Designing a nanobody against a bacterial DUF4279 protein

The site on this bacterial DUF4279 domain-containing protein posed a mixed chemical problem. Its strands displayed aromatic rings among charged side chains, and its loops were rich in acids and bases. A binder had to cover the nonpolar surface while compensating the polar groups it stripped of water.

Target sequence: MNTFRFKISLRFFGSSFDPSDLSTELGIKPTRMWKAGERRTTPKGRELEGIYDESYCTFNIERHGEENLSETLERALASFGQYKDIFHRICIEGGRIEFFIGWFSVGNSGDTLPYKLMSKLAELEIDLALDVYGSNETCVETGTEEVE

Starting nanobody: EVQLVESGGGLVEAGGSLRLSCVASGLTSDLEYMAWFRQVPGQEREFVSHIRWKSGSAYYADSVKGRFTISRDNAKNAMYLQMNELKPDDTAVYYCAALYSPTSNLAKPSKWDFWGQGTQVTVSS

Folding the sequences together gives this model.
């Protein structure tokens, strides 16, 4: 049983790729995207000053059934193996690719990422970005201050 | 509209401490990060620290690691910078910033969407 919940997205950053082309190649609909050169906006569409100087694209990676984190990542990586050259081009041109992982835990939690999984990540040039949500204040003293 | 107001700056002797505050209004649930930058006249803004707004995950420039602590209070829409062991090189105007657009380079000032007006910190030797 996992002691944490997780959410995964695959995120692309780079000045030289077109997010729409990437989405078409992968056959996946992004949850957010913009192209280098477009006017900057907030997520709700309010205009900001300037333009994006790099493209961005993110895809949700859904958990299937009772998969743990490593199993979900391995399945996603297997589906992306054929796109190695596209991913390499993005990275060699100064871009970056990452699995952005929301890690939601209450108290202590952990997992093992097998070295074979890490080898596949490296082969596709994908970083792991961990965004850890810890509410590990379980040792907070009685009469915990509500105002801090 | 998002507005950010810094406070807590002042004059302090080397080795001393200050606590900066940034109070925000108009924040929405789409906020990704908030940060502290600092600027010496005639130079570009320098990254100090950022915090992932939802998780509270913090990151620091090497020059301030171990001396500065960033924190936030979601209920008060406030961000803080506890600055300890202050050095003359920490003298600058400190700015808070907010980011709604994910970026590959959180240290680059031009990536940040909203800025405060700044608060002066002066560390005497």

All structures and effects on binding were computed with a model, not measured. Numbering runs sequentially along each chain and follows no antibody scheme. Each mutant was made from the working design, the best so far, and compared with it.

1. The S104A/D113P mutant was predicted to bind far more weakly than the starting nanobody. In CDR3, S104 had rested on target F13 and hydrogen-bonded to target E54, while D113 paired with target R40. Neither new side chain could offer those polar interactions, but no reliable pose emerged to apportion the loss.

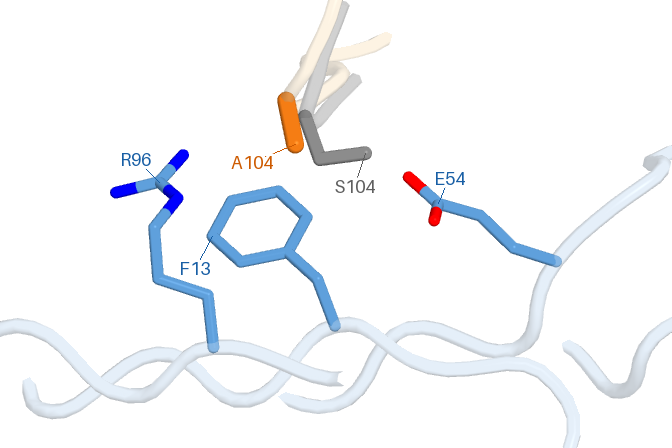
S104A beside target F13, E54 and R96, with the old side chain gray, the new one orange and target residues blue. Dashes in these pictures mark polar contacts in a single prediction; some don't hold up in repeat predictions, and the text doesn't count them.

2. With K54W and S104Y, modelled association was less favorable. In CDR2, tryptophan lay against target Y133 as lysine had. Y104 kept target F13 and reached R96 and E98, exchanging the hydrogen bonds to target E54 for one to E98, possibly a poor trade.

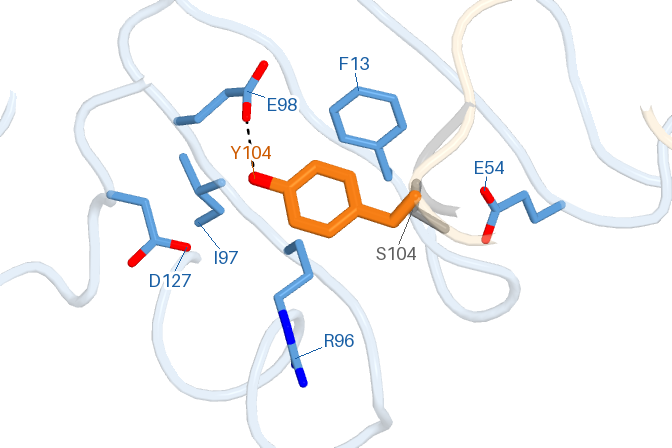
S104Y among target F13, E54, R96 and E98.

3. The computed affinity of D30G/S104V came out far behind. Glycine removed the CDR1 side chain that had touched target P43, and valine lacked a hydroxyl for target E54. Either could have mattered, since the complex could not be modelled with confidence.

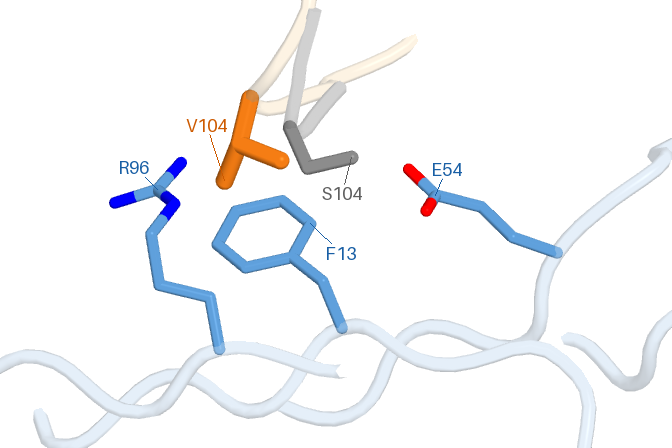
S104V laid onto the earlier pose, near target F13, E54 and R96.

4. D30E/S57M was expected to bind more strongly, and became the working design. The longer E30 retained target P43 and formed a salt bridge with K44. In CDR2, methionine packed against target D131 and V132, which serine had only grazed. Contact with target T42 passed from binder F114 to Y100. Extra reach at either replaced position could have explained the gain.

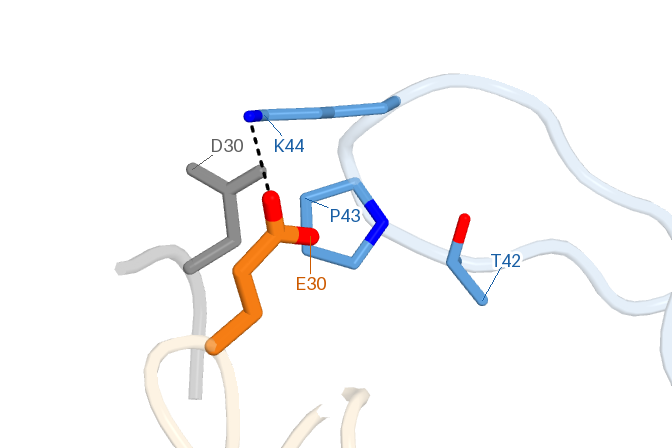
D30E beside target T42, P43 and K44.

5. P102I/K111E/D113G/F114S associated far less readily in the model, with no dependable pose. These CDR3 replacements disturbed the proline nestled among target R11, F13, W34 and Y56, and the phenylalanine on target L48. They also removed the acid paired with target R40 and reversed the charge facing target D53 and E54.

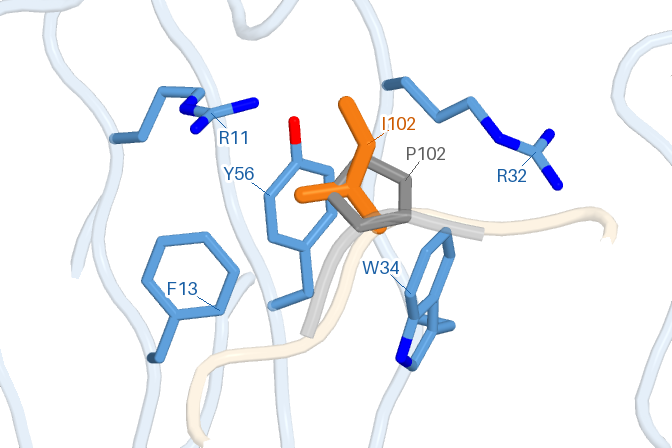
P102I among target R11, F13, W34 and Y56.

6. For R52G/T103Y/S104W/D113W, predicted affinity fell far short. Glycine deleted a CDR2 arginine that had lain on target F100 and paired with D131. Large rings displaced the small polar partners of target E54 and R40. Crowding was plausible, but the binder's placement was too uncertain to tell.

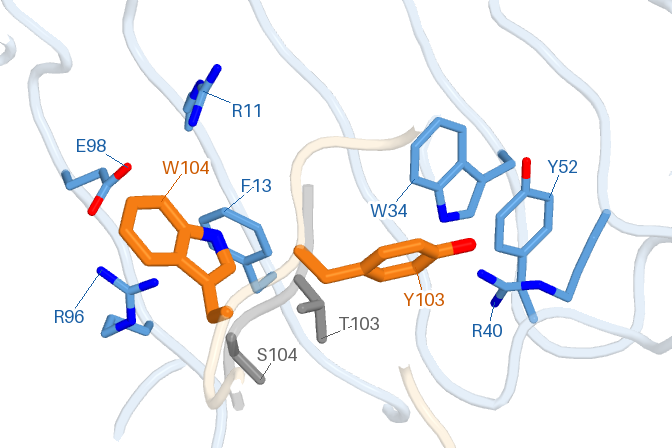
S104W and T103Y superimposed on the earlier pose, with target R11, F13, W34 and R96.

7. S101Y/K111P/D113Q/F114G was predicted to bind more tightly, and all four replacements were kept. Where serine had packed only against target W34, Y101 also covered target R40 and Y52 and hydrogen-bonded to R40. Q113 bonded to the backbone of target E49, P111 merely brushed R40, and G114 made no lasting contact. Binder L27 and E30 picked up target R46 and T42, respectively. The new packing and hydrogen bonds apparently outweighed the salt bridges lost from binder positions 30, 32, 111 and 113.

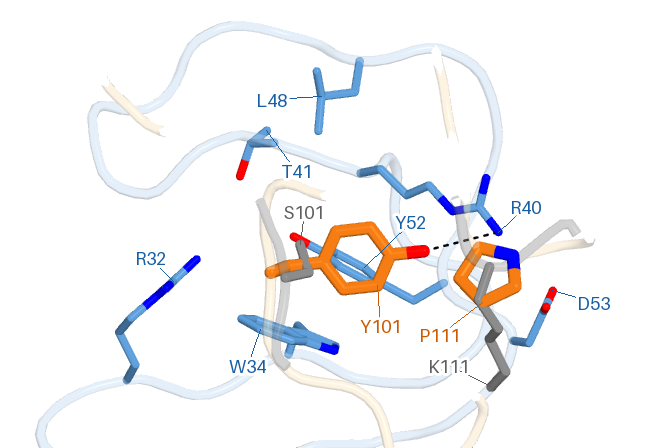
S101Y and K111P near target W34, R40, Y52 and D53.

8. P102D made modelled association far less favorable. Aspartate stayed against target R11, F13 and Y56 and even formed a salt bridge with R11, but it lost W34. New contacts elsewhere in CDR3 did not compensate. This largely aromatic patch probably suited a rigid, nonpolar ring better than a carboxylate that was costly to dehydrate.

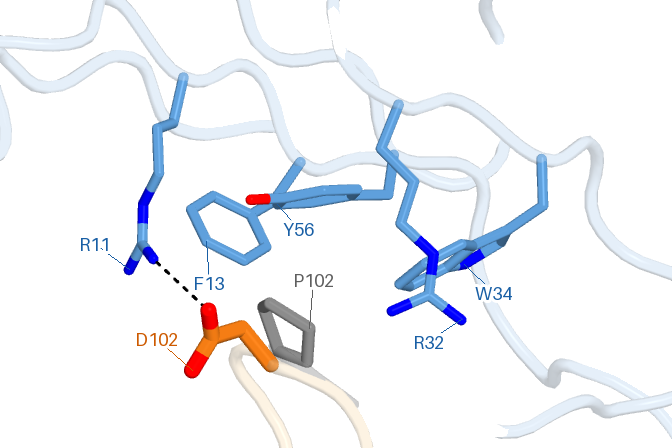
P102D among target R11, F13, W34 and Y56.

9. The computed affinity of S55T/Y100L/S104D/Q113R trailed far behind, and no trustworthy pose was found. The original residues had engaged target D131 and Y133, T42 and L48, F13 and E54, and E49, respectively. Repulsion between D104 and target E54 was one possible cause.

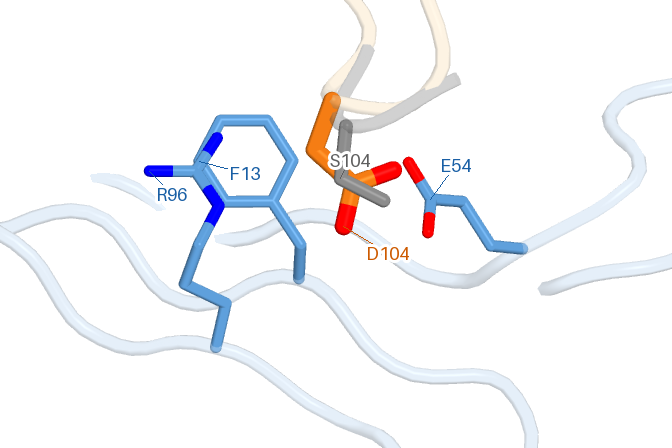
S104D laid onto the earlier pose, beside target F13, E54 and R96.

10. E32I was expected to strengthen binding and was carried forward. This CDR1 glutamate had already lost its salt bridge to target R32 and scarcely reached P43. Isoleucine packed against target E148, which also gained a salt bridge with binder R52. Removing an idle negative charge may have let that acidic target residue approach.

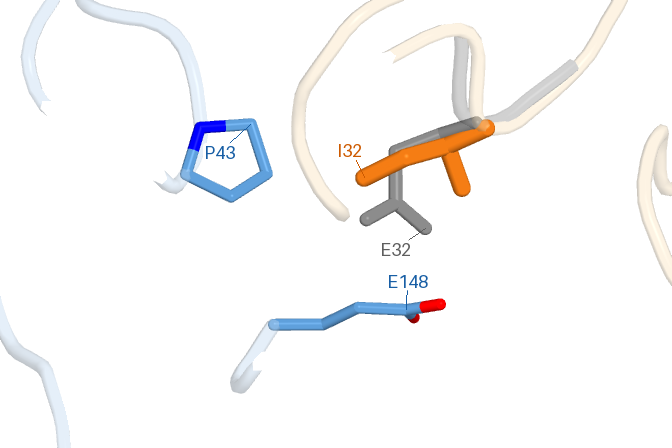
E32I with target P43 and E148.

11. The S55R mutant associated far less readily in the model. Arginine still lay on target Y133 but lost serine's hydrogen bond to D131. Binder I32 and R52 also let go of target E148, and R52 lost its packing on D131, suggesting that a second long cation disrupted the surrounding network.

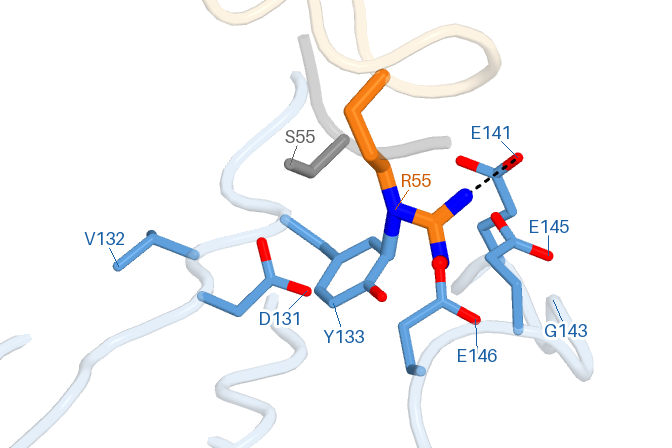
S55R near target D131, V132 and Y133.

12. Predicted affinity for P102H/S104H came out far lower. Imidazoles replaced the proline on the target's aromatic patch and the serine bonded to target E54. They may have been too bulky, though there was no credible pose in which to check.

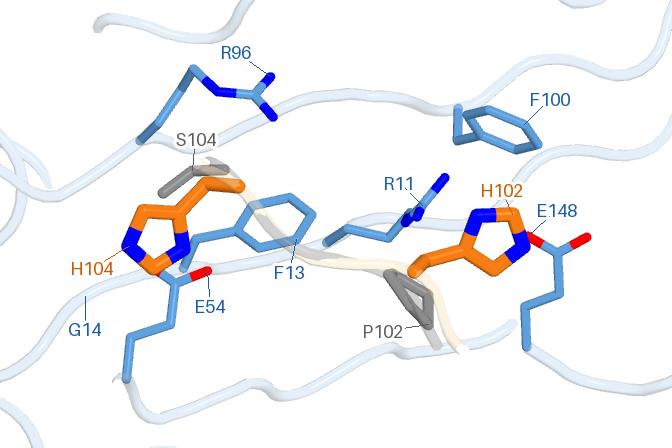
P102H and S104H overlaid on the earlier pose, with target R11, F13, E54 and R96.

13. E30D/R52Y/P102T/T103S was predicted to bind far more weakly and could not be placed reliably. Tyrosine could not reproduce arginine's salt bridges to target D131 and E148, and threonine lacked proline's ring. The milder replacements altered the partners of target T42, K44 and E54, so no single cause could be assigned.

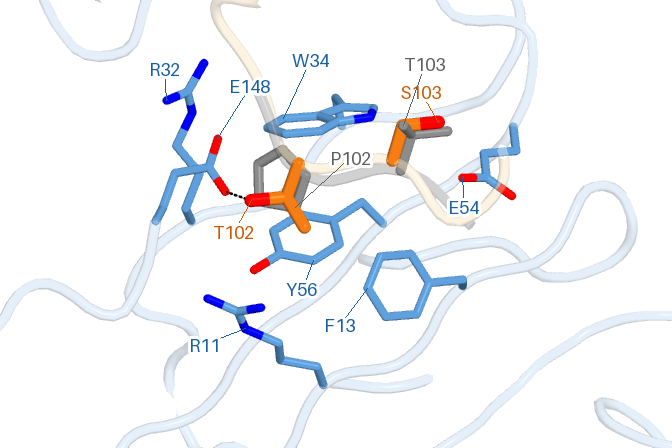
P102T and T103S near target F13, W34, E54 and Y56.

14. With E30Y/S104Q/N105Y/S110Y, computed association was far poorer and the pose unresolved. E30 had hydrogen-bonded to target T42 and K44, S104 to target E54, and S110 to target R40 and D53, while N105 was peripheral. Larger side chains perhaps could not preserve that polar geometry.

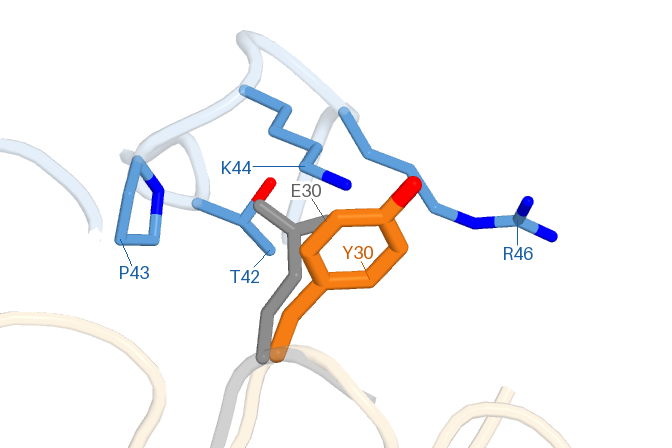
E30Y laid onto the earlier pose, beside target T42, P43, K44 and R46.

15. The modelled affinity of I32E/M57A/Y101S/S104T came out far behind. E32 lost target E148, as did binder R52 and P102, and A57 only skimmed target D131. S101 kept W34 alone of tyrosine's target partners. T104 preserved the hydrogen bonds to target E54, so the two reversions seemed likelier causes, although neither was isolated.

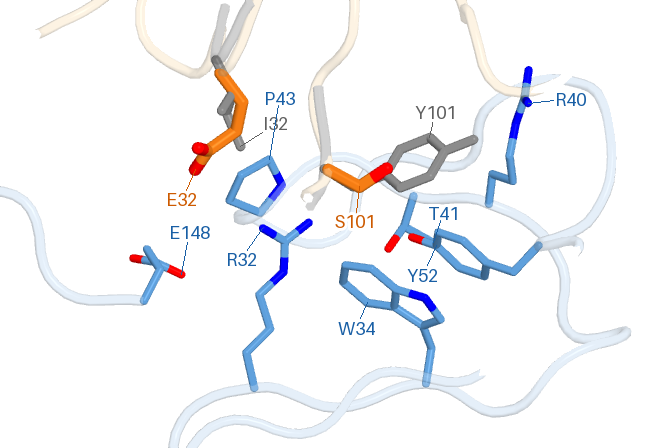
Y101S and I32E with target R32, W34, R40, Y52 and E148.

16. M57S was expected to bind about as well as the working design, which retained methionine. Serine gave up the packing on target D131 and V132 at no evident cost. This suggested that D30E had supplied the gain in mutant 4, although the rest of the interface had since changed.

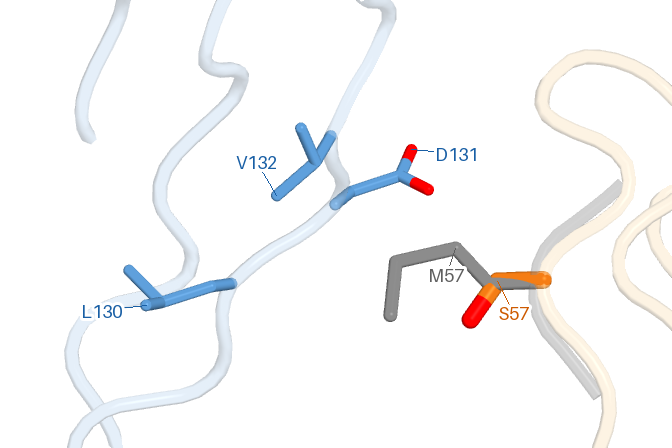
M57S beside target L130, D131 and V132.

17. R52M/S104E associated far less readily in the model. Methionine preserved packing on target F100 and D131 but forfeited the salt bridges to D131 and E148. E104 paired with target R96 and kept the backbone hydrogen bond to target E54, but lost the side-chain one. Both the missing cation and the neighboring acids could have contributed.

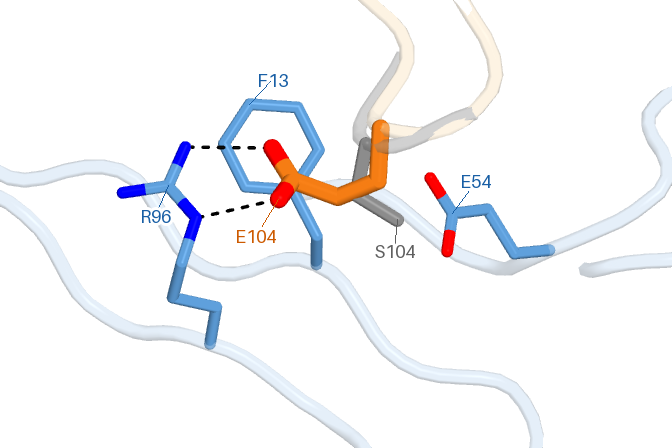
S104E among target F13, E54 and R96.

The best design overall was mutant 10, carrying D30E, E32I, S57M, S101Y, K111P, D113Q and F114G. It was predicted to bind far better than the starting nanobody, through a confidently modelled interface.

Final nanobody: EVQLVESGGGLVEAGGSLRLSCVASGLTSELIYMAWFRQVPGQEREFVSHIRWKSGMAYYADSVKGRFTISRDNAKNAMYLQMNELKPDDTAVYYCAALYYPTSNLAKPSPWQGWGQGTQVTVSS

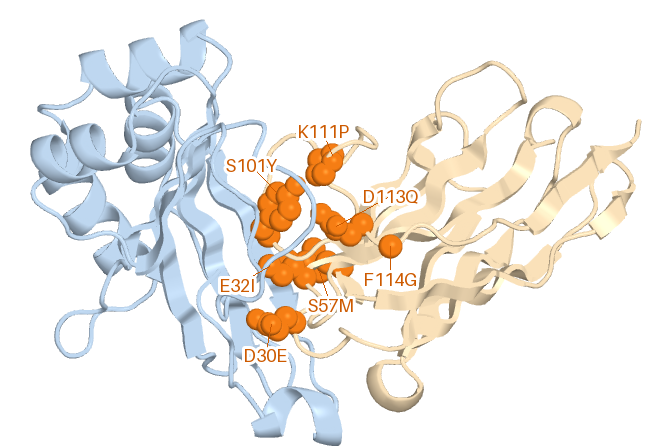
The final complex, with the target pale blue, the binder pale orange and side chains that differ from the start as orange spheres.

The predictions favored a binder whose CDR3 covered the target's aromatic patch with P102 and spanned target W34, R40 and Y52 with a tyrosine at 101. Small hydroxyl side chains at binder 103 and 104 served target E54. Every mutant that replaced S104 fared worse, though none changed it alone. In CDR2, the preference was for arginine at 52 to pair with target D131 and E148, and a small hydrogen-bonding residue at 55, while 57 accepted methionine or serine. In CDR1, it was for glutamate at 30, against target T42 to K44, and a nonpolar side chain at 32. The predictions argued against an acid at binder 102, arginine at 55, and combinations that enlarged 104 or removed the charge at 52, even when a new salt bridge formed in return.